The target is a DUF306 domain-containing protein from Alphaproteobacteria.

Target sequence: MRAALLLLALGTAAQAGPYPYDGLYRPDADWAEGWDCQSVGIDGGALAVRGGQFFGVENTCTLSNPTQIRDMDATLYDATCTGEGMTSTERLMLMRLPDGLAVIRDGSVAQLRRCD

Starting minibinder sequence: QNFEKYTFEEALELIREEISKLSGPKRRAAERLYRKWSKSKNSAAEILRDFISHTNFLKVFAR

The predicted pose of the binder on its target:
């Protein structure tokens, strides 16, 4: 009597992380055409989303408490931002665009373009 | 609109005055672009529009 051993391959479902917007970005504006897309966190370099953080210009925001917007490619976060030795908290929504990212704050919207 | 009336040198003076009101990362970033504009062949209207656009960007992304 040979027992057939069925090996069930349990595929680990890669859970979509709460930070699906990882990447390098630059402002969607003509004056930003010369950005290097490498120097994260400085003007003329790159903006970034990575490691649960948003990197602005000499300003780094830790993103937490994600709220996925139903039926939209957008996520609202709590953002704890540190720059110039100061820390503040705010709300920040990221929304995927065809070639970039919209950054929405209370009272403002900015468009970014992917570095590629 | 009103940007078409400025000479190149008038535009740079206006931008320099506005930069003097900035501090920290915003000032450093604006000064970098000012040096670029001061040596460019862009029109006064172009650099004024770019300055305002860049300043608005820094309000969102720099602290």
């Amino acid at each position: 009597m040979r027992a057939a051993l069925l090996l069930l391959a349990l595929g680990t479902a890669a859970q979509a992380g709460p930070y699906p917007y990882d990447g390098l970005y630059r402002p969607d504006a003509d004056w930003a055409e010369g950005w290097d897309c490498q120097s994260v966190g400085i003007d003329g370099g790159a903006l970034a989303v990575r490691g649960g953080q948003f990197f602005g210009v000499e300003n780094t925001c830790t993103l937490s408490n994600p709220t996925q917007i139903r039926d939209m490619d957008a996520t609202l976060y709590d953002a704890t931002c540190t720059g110039e030795g100061m820390t503040s908290t705010e709300r920040l929504m990221l929304m995927r665009l065809p070639d970039g990212l919209a950054v929405i704050r209370d009272g403002s919207v900015a468009q970014l373009r992917r570095c590629d | 609109q009103n940007f078409e009336k400025y000479t190149f040198e008038e535009a740079l003076e206006l931008i320099r005055e506005e930069i003097s009101k900035l501090s920290g990362p915003k000032r450093r970033a604006a000064e970098r672009l000012y040096r670029k504009w001061s040596k460019s062949k862009n029109s006064a209207a172009e650099i004024l529009r770019d300055f305002i656009s860049h300043t608005n960007f820094l309000k969102v992304f720099a602290r």

All structures and binding effects described here are computed predictions, not experimental findings.

Does R28S bring a gain, a loss or no change in binding relative to the starting design?

Prediction: A large loss. R28, on the binder's second helix, forms salt bridges with target E58 and E84, whereas the serine variant cannot be placed reliably on the target. A short, neutral side chain probably cannot hold this acidic pair. The starting design remains the current lead.

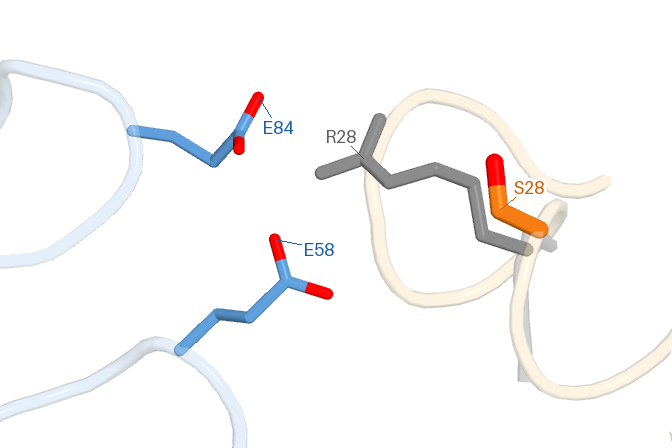
R28S, overlaid on the earlier design's pose, with the old side chain in gray, the new one in orange and target E58 and E84 in blue. The close-ups each come from a single predicted structure, whose polar contacts are dashed; a bond that most other predictions lack is treated as absent in the text.

Should H54Y with F61Y be considered a gain-of-binding variant?

Prediction: No, it loses a great deal. Binder position 54 still touches target W31, and position 61 keeps its hydrophobic contacts with target L47, F54, V103, A110 and L112. Elsewhere, binder R28 loses its salt bridges. Burying a hydroxyl at 61 may be costly, but this trial cannot separate the swaps.

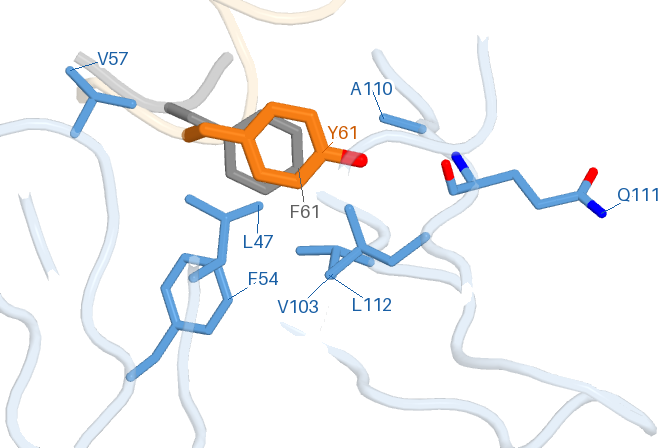
F61Y among target L47, F54, V57, V103, A110 and L112.

Where does the variant with G24E and F57T stand relative to the current lead?

Prediction: Far behind. Binder G24 only grazes target E84, while F57, on the third helix, nestles against target P27, W31, W35, L47 and V57. The variant has no dependable bound arrangement. Losing the aromatic ring is a plausible cause, though an acid placed near target E84 could also contribute.

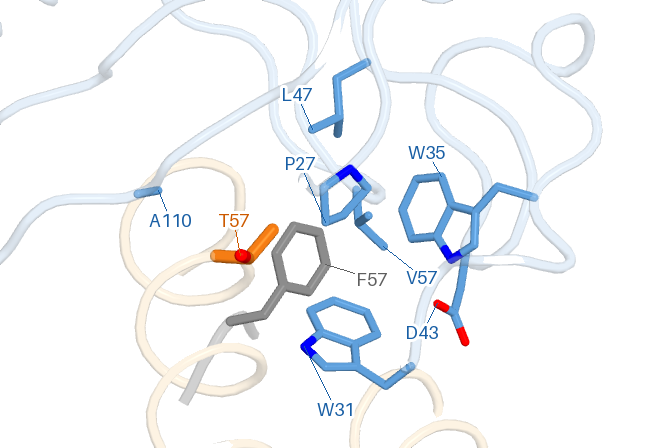
F57T with target P27, W31, W35, L47 and V57.

Would S53V bind the target better or worse than the current lead?

Prediction: Worse. The binder's serine hydrogen-bonds to target W31, and valine can only rest against it. Binder F57 also loses touch with target V57, and binder F61 with target L47, so the branched side chain may disturb nearby packing.

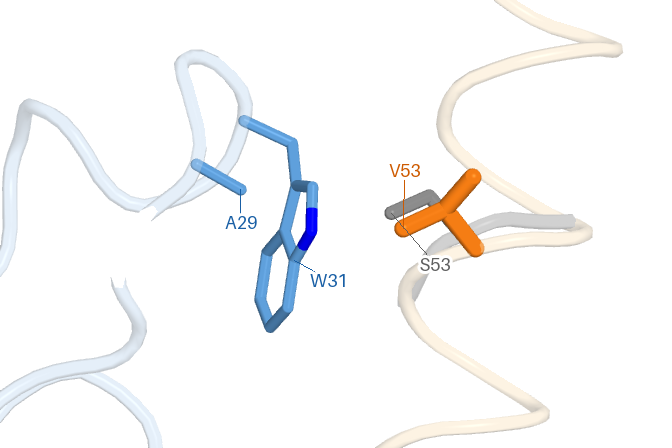
S53V beside target A29 and W31.

Gain, loss or no change from E46K?

Prediction: A gain. The glutamate on the binder's third helix has no lasting partner, but lysine forms a salt bridge with target D30. Reversing the charge seems to put another acidic target residue to use. This variant becomes the current lead.

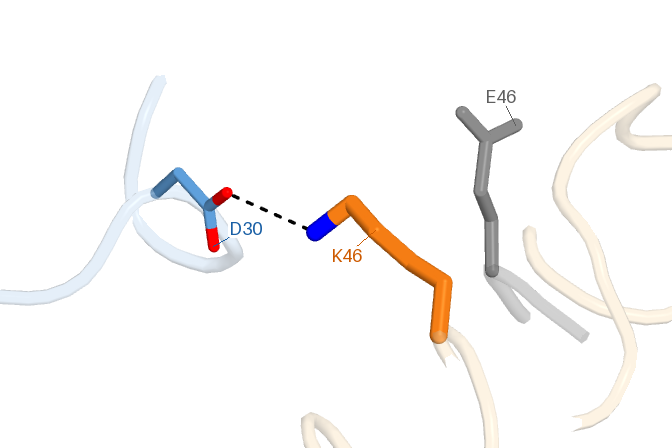
E46K beside target D30.

Does P25A count as a gain-of-binding swap?

Prediction: Yes, it gains binding. Proline on the binder's second helix lies against target E58 and E84. Alanine keeps the E58 contact and makes a backbone hydrogen bond to E84, plausibly because it has the amide hydrogen that proline lacks. P25A joins E46K in the current lead.

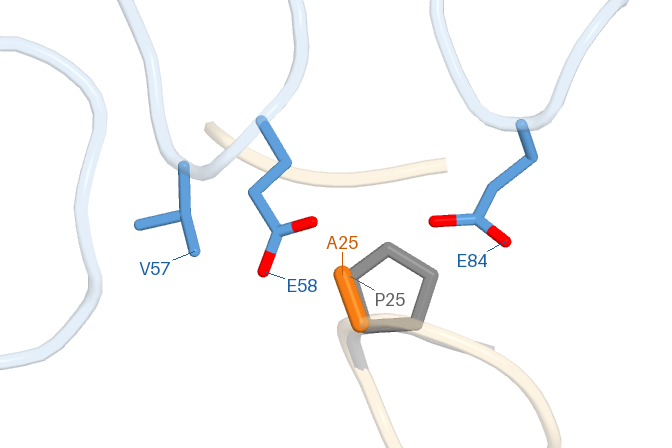
P25A with target V57, E58 and E84.

Where do N42L and F61V together place the binder relative to the current lead?

Prediction: Ahead. Binder loop position 42 makes no stable target contact before or after. At 61, valine gives up much of phenylalanine's reach but keeps the contact with target F54 and the backbone pairing with target V57. It also leans on V57 and adds a backbone hydrogen bond to target N59, while binder F57 reaches target L112. The smaller residue may let the helix end settle differently, though neither swap is tested alone. Both are carried forward.

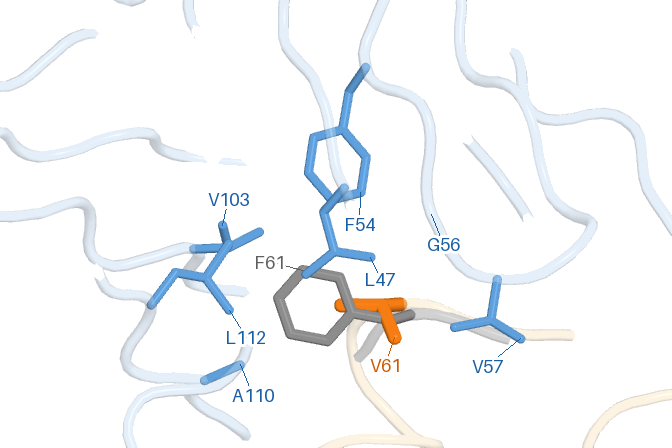
F61V among target L47, F54, V57, V103, A110 and L112.

Would a variant carrying V60L and A62R bind better or worse than the current lead?

Prediction: Worse. Binder V60 touches target V103, R105, S108, V109 and A110, of which leucine retains only V103 and A110. Binder A62 makes little contact, whereas arginine reaches target M86 and hydrogen-bonds to the backbone of target G83. Binder F57 and V61 also lose some packing. These losses may outweigh the additions, but neither swap can be singled out.

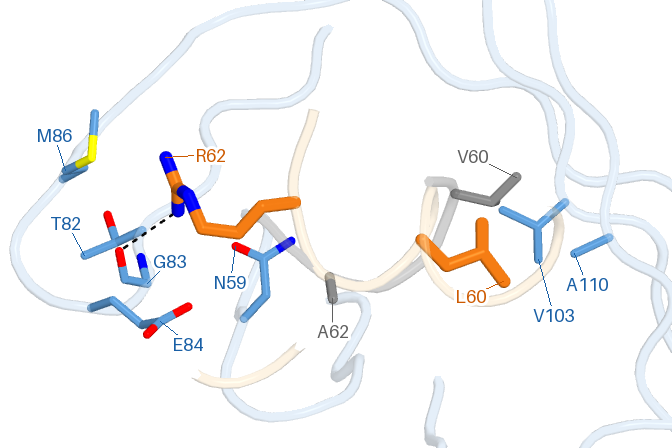
V60L and A62R with target N59, G83, M86, V103 and A110.

Is the result of L33I a gain, a loss or no change?

Prediction: No real change. Leucine and isoleucine both sit against target W31 from the binder's second helix, suggesting that this contact tolerates either branching pattern. The current lead keeps leucine.

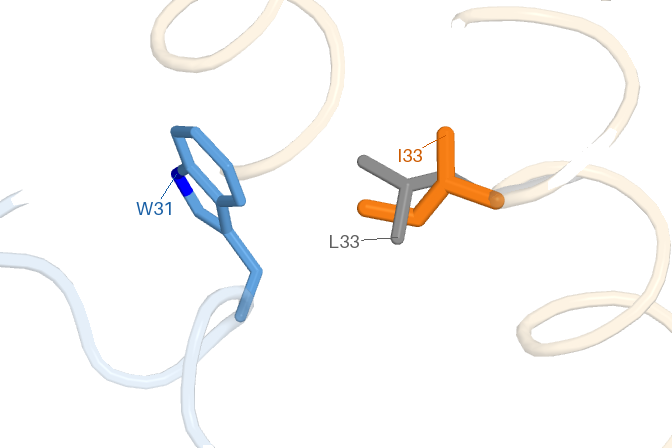
L33I beside target W31.

Should V60I be considered a gain-of-binding variant?

Prediction: No, binding is about neutral. Isoleucine covers the same target strand residues as valine and adds a backbone hydrogen bond to target R105, without evident benefit. Both side chains branch close to the backbone, which may preserve the fit. Valine stays.

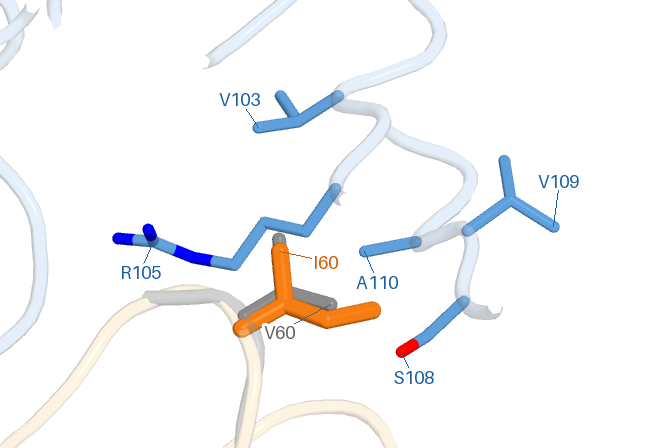
V60I against target V103, R105, S108, V109 and A110.

Where does H54L stand against the current lead in binding the target?

Prediction: About level. Leucine takes over the binder histidine's contact with target W31, so a ring does not appear essential at this position. The swap is not kept.

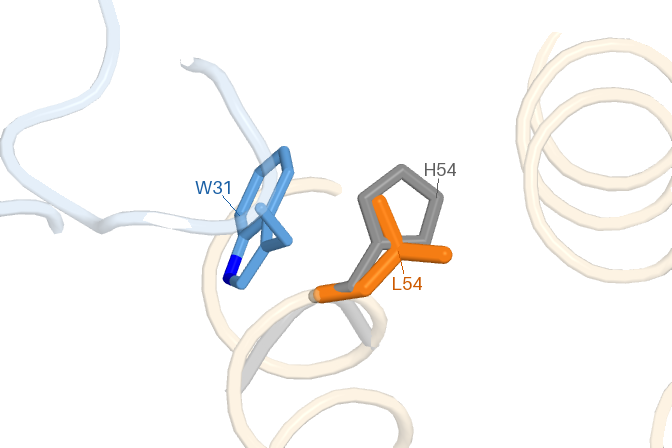
H54L beside target W31.

Would W37F with N56E bind better or worse than the current lead?

Prediction: Neither; about the same. Binder position 37 has no persistent target contact with either ring. Binder N56 hydrogen-bonds to the backbone of target V109, while glutamate merely brushes target S108. A new hydrogen bond from binder K36 to the backbone of target W31 may compensate. The current lead is unchanged.

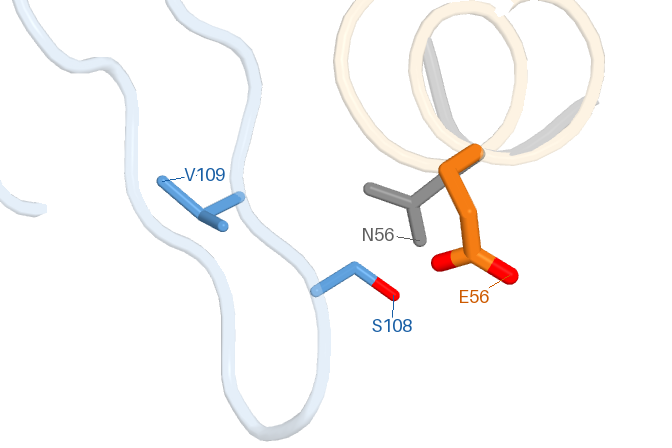
N56E near target S108 and V109.

Gain, loss or no change from K41R together with H54F?

Prediction: Essentially no change. Binder loop position 41 finds no regular partner either way, and phenylalanine at 54 meets target W31 as histidine does. Binder R28 loses its salt bridge to target E84, and binder R63 loses contacts with target N59 and G83. The contacts do not explain why this costs so little. Neither swap is adopted.

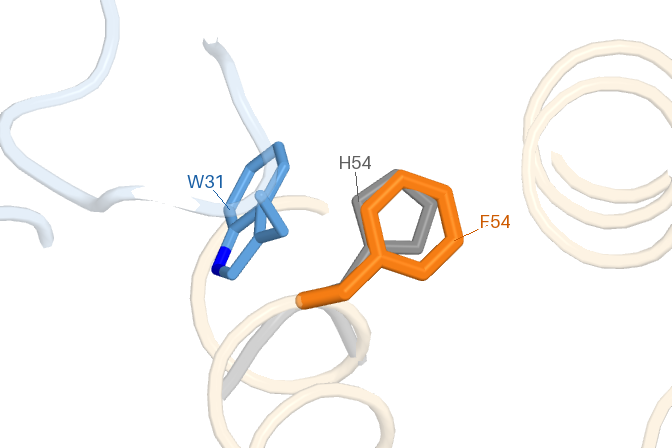
H54F beside target W31.

Do V61W and R63H make a gain-of-binding variant?

Prediction: No, it loses binding. Tryptophan keeps the backbone pairing with target V57 and touches target W31 and L47, but gives up target F54 and the hydrogen bond to target N59. Histidine at the binder's tip keeps arginine's packing, yet lacks its hydrogen bonds to target G83 and S88 and its salt bridge with target E90. Either the added bulk or the lost polar links could be responsible.

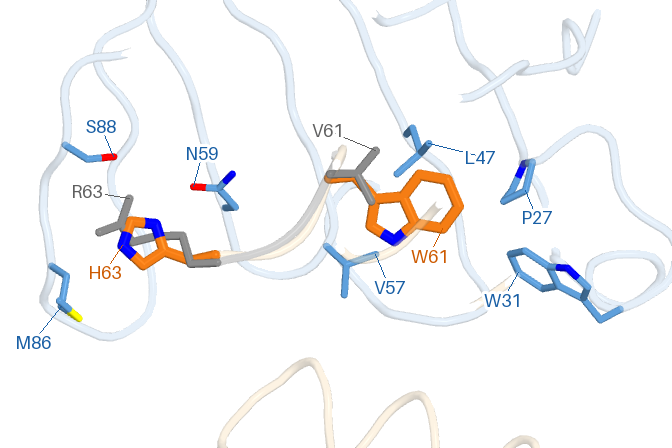
V61W and R63H with target W31, L47, V57, N59, M86 and S88.

Where does F57K stand relative to the current lead?

Prediction: Far behind. The binder's phenylalanine lies among target P27, W31, W35, L47, V57 and L112, and with lysine no trustworthy placement emerges. This nonpolar patch probably has nothing to offset a buried charge, and a flexible chain offers it less surface than a ring.

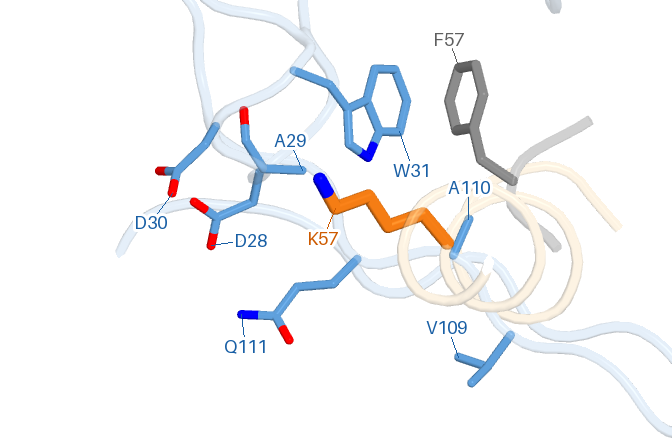
F57K, overlaid on the earlier design's pose, with target D28, D30, W31, V109 and A110.

Would A29H bind the target better or worse than the current lead?

Prediction: Much worse. Alanine on the binder's second helix touches target D43, and histidine keeps that contact while adding a hydrogen bond to it. The contacts alone do not account for the loss, although a ring may be hard to accommodate where a methyl group fits.

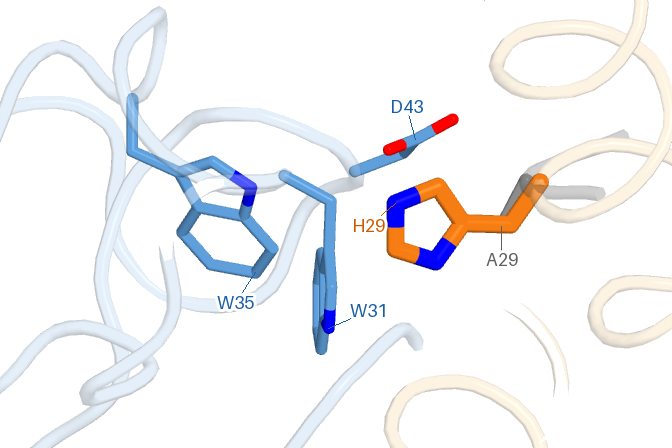
A29H with target W31, W35 and D43.

Do S53E and F57W together bring a gain, a loss or no change?

Prediction: No appreciable change. Glutamate loses the binder serine's hydrogen bond to target W31 and only skims the surface. Tryptophan retains all of phenylalanine's partners and adds target A110. Both swaps may be tolerated, or their effects may cancel. Neither is carried forward.

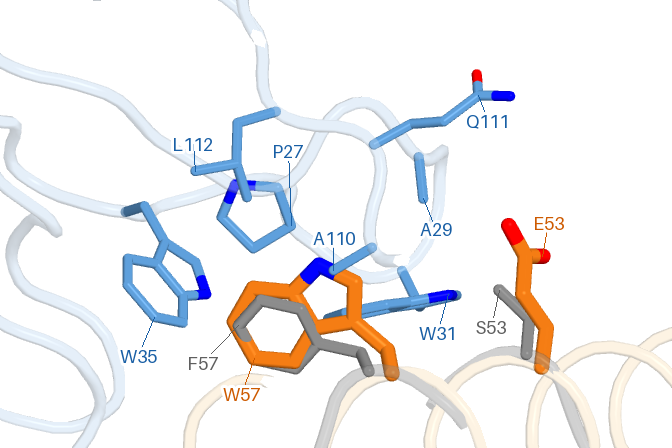
S53E and F57W with target P27, A29, W31, W35, A110 and L112.

The best design overall carries P25A, N42L, E46K and F61V. It has a confidently modelled interface and is predicted to bind far better than the starting design.

Final sequence: QNFEKYTFEEALELIREEISKLSGAKRRAAERLYRKWSKSKLSAAKILRDFISHTNFLKVVAR

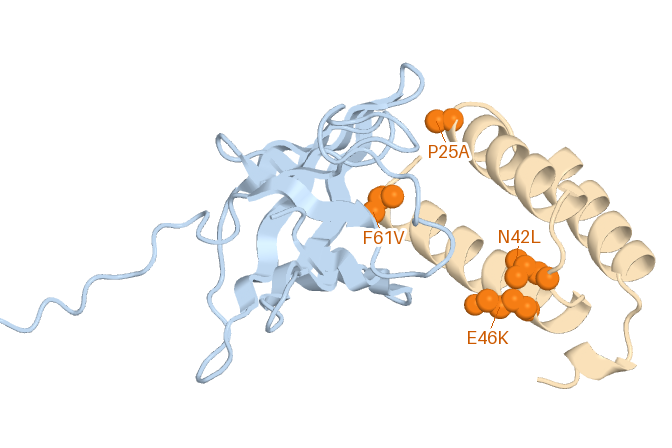
The whole final complex, with the target in pale blue, the binder in pale orange and side chains that differ from the start as orange spheres.

For this target, the predictions favor a hydrophobic center flanked by positive charges. Binder position 57 needs a large nonpolar ring for the patch around target W31, W35 and L47: phenylalanine serves, as does tryptophan in the company of S53E. Valine or isoleucine suits position 60. At 61, the favored design has a compact valine whose backbone bonds to target V57 and N59, though every swap there comes paired with another.

Around that center, the predictions favor answering the target's acids. Binder R28 meets E58 and E84, binder K46 meets D30, and alanine at 25 allows a backbone bond to E84. Binder R32 and R63 also form salt bridges, with target D43 and E90 respectively, but their individual worth is untested. Binder positions 33 and 54 accept alternative side chains that stay against target W31.

The swaps to avoid are serine at 28, histidine at 29, valine at 53 and lysine at 57. Paired trials also suggest caution with threonine at 57, leucine at 60, tyrosine or tryptophan at 61 and histidine at 63. An extra hydrogen bond alone does not ensure better predicted binding.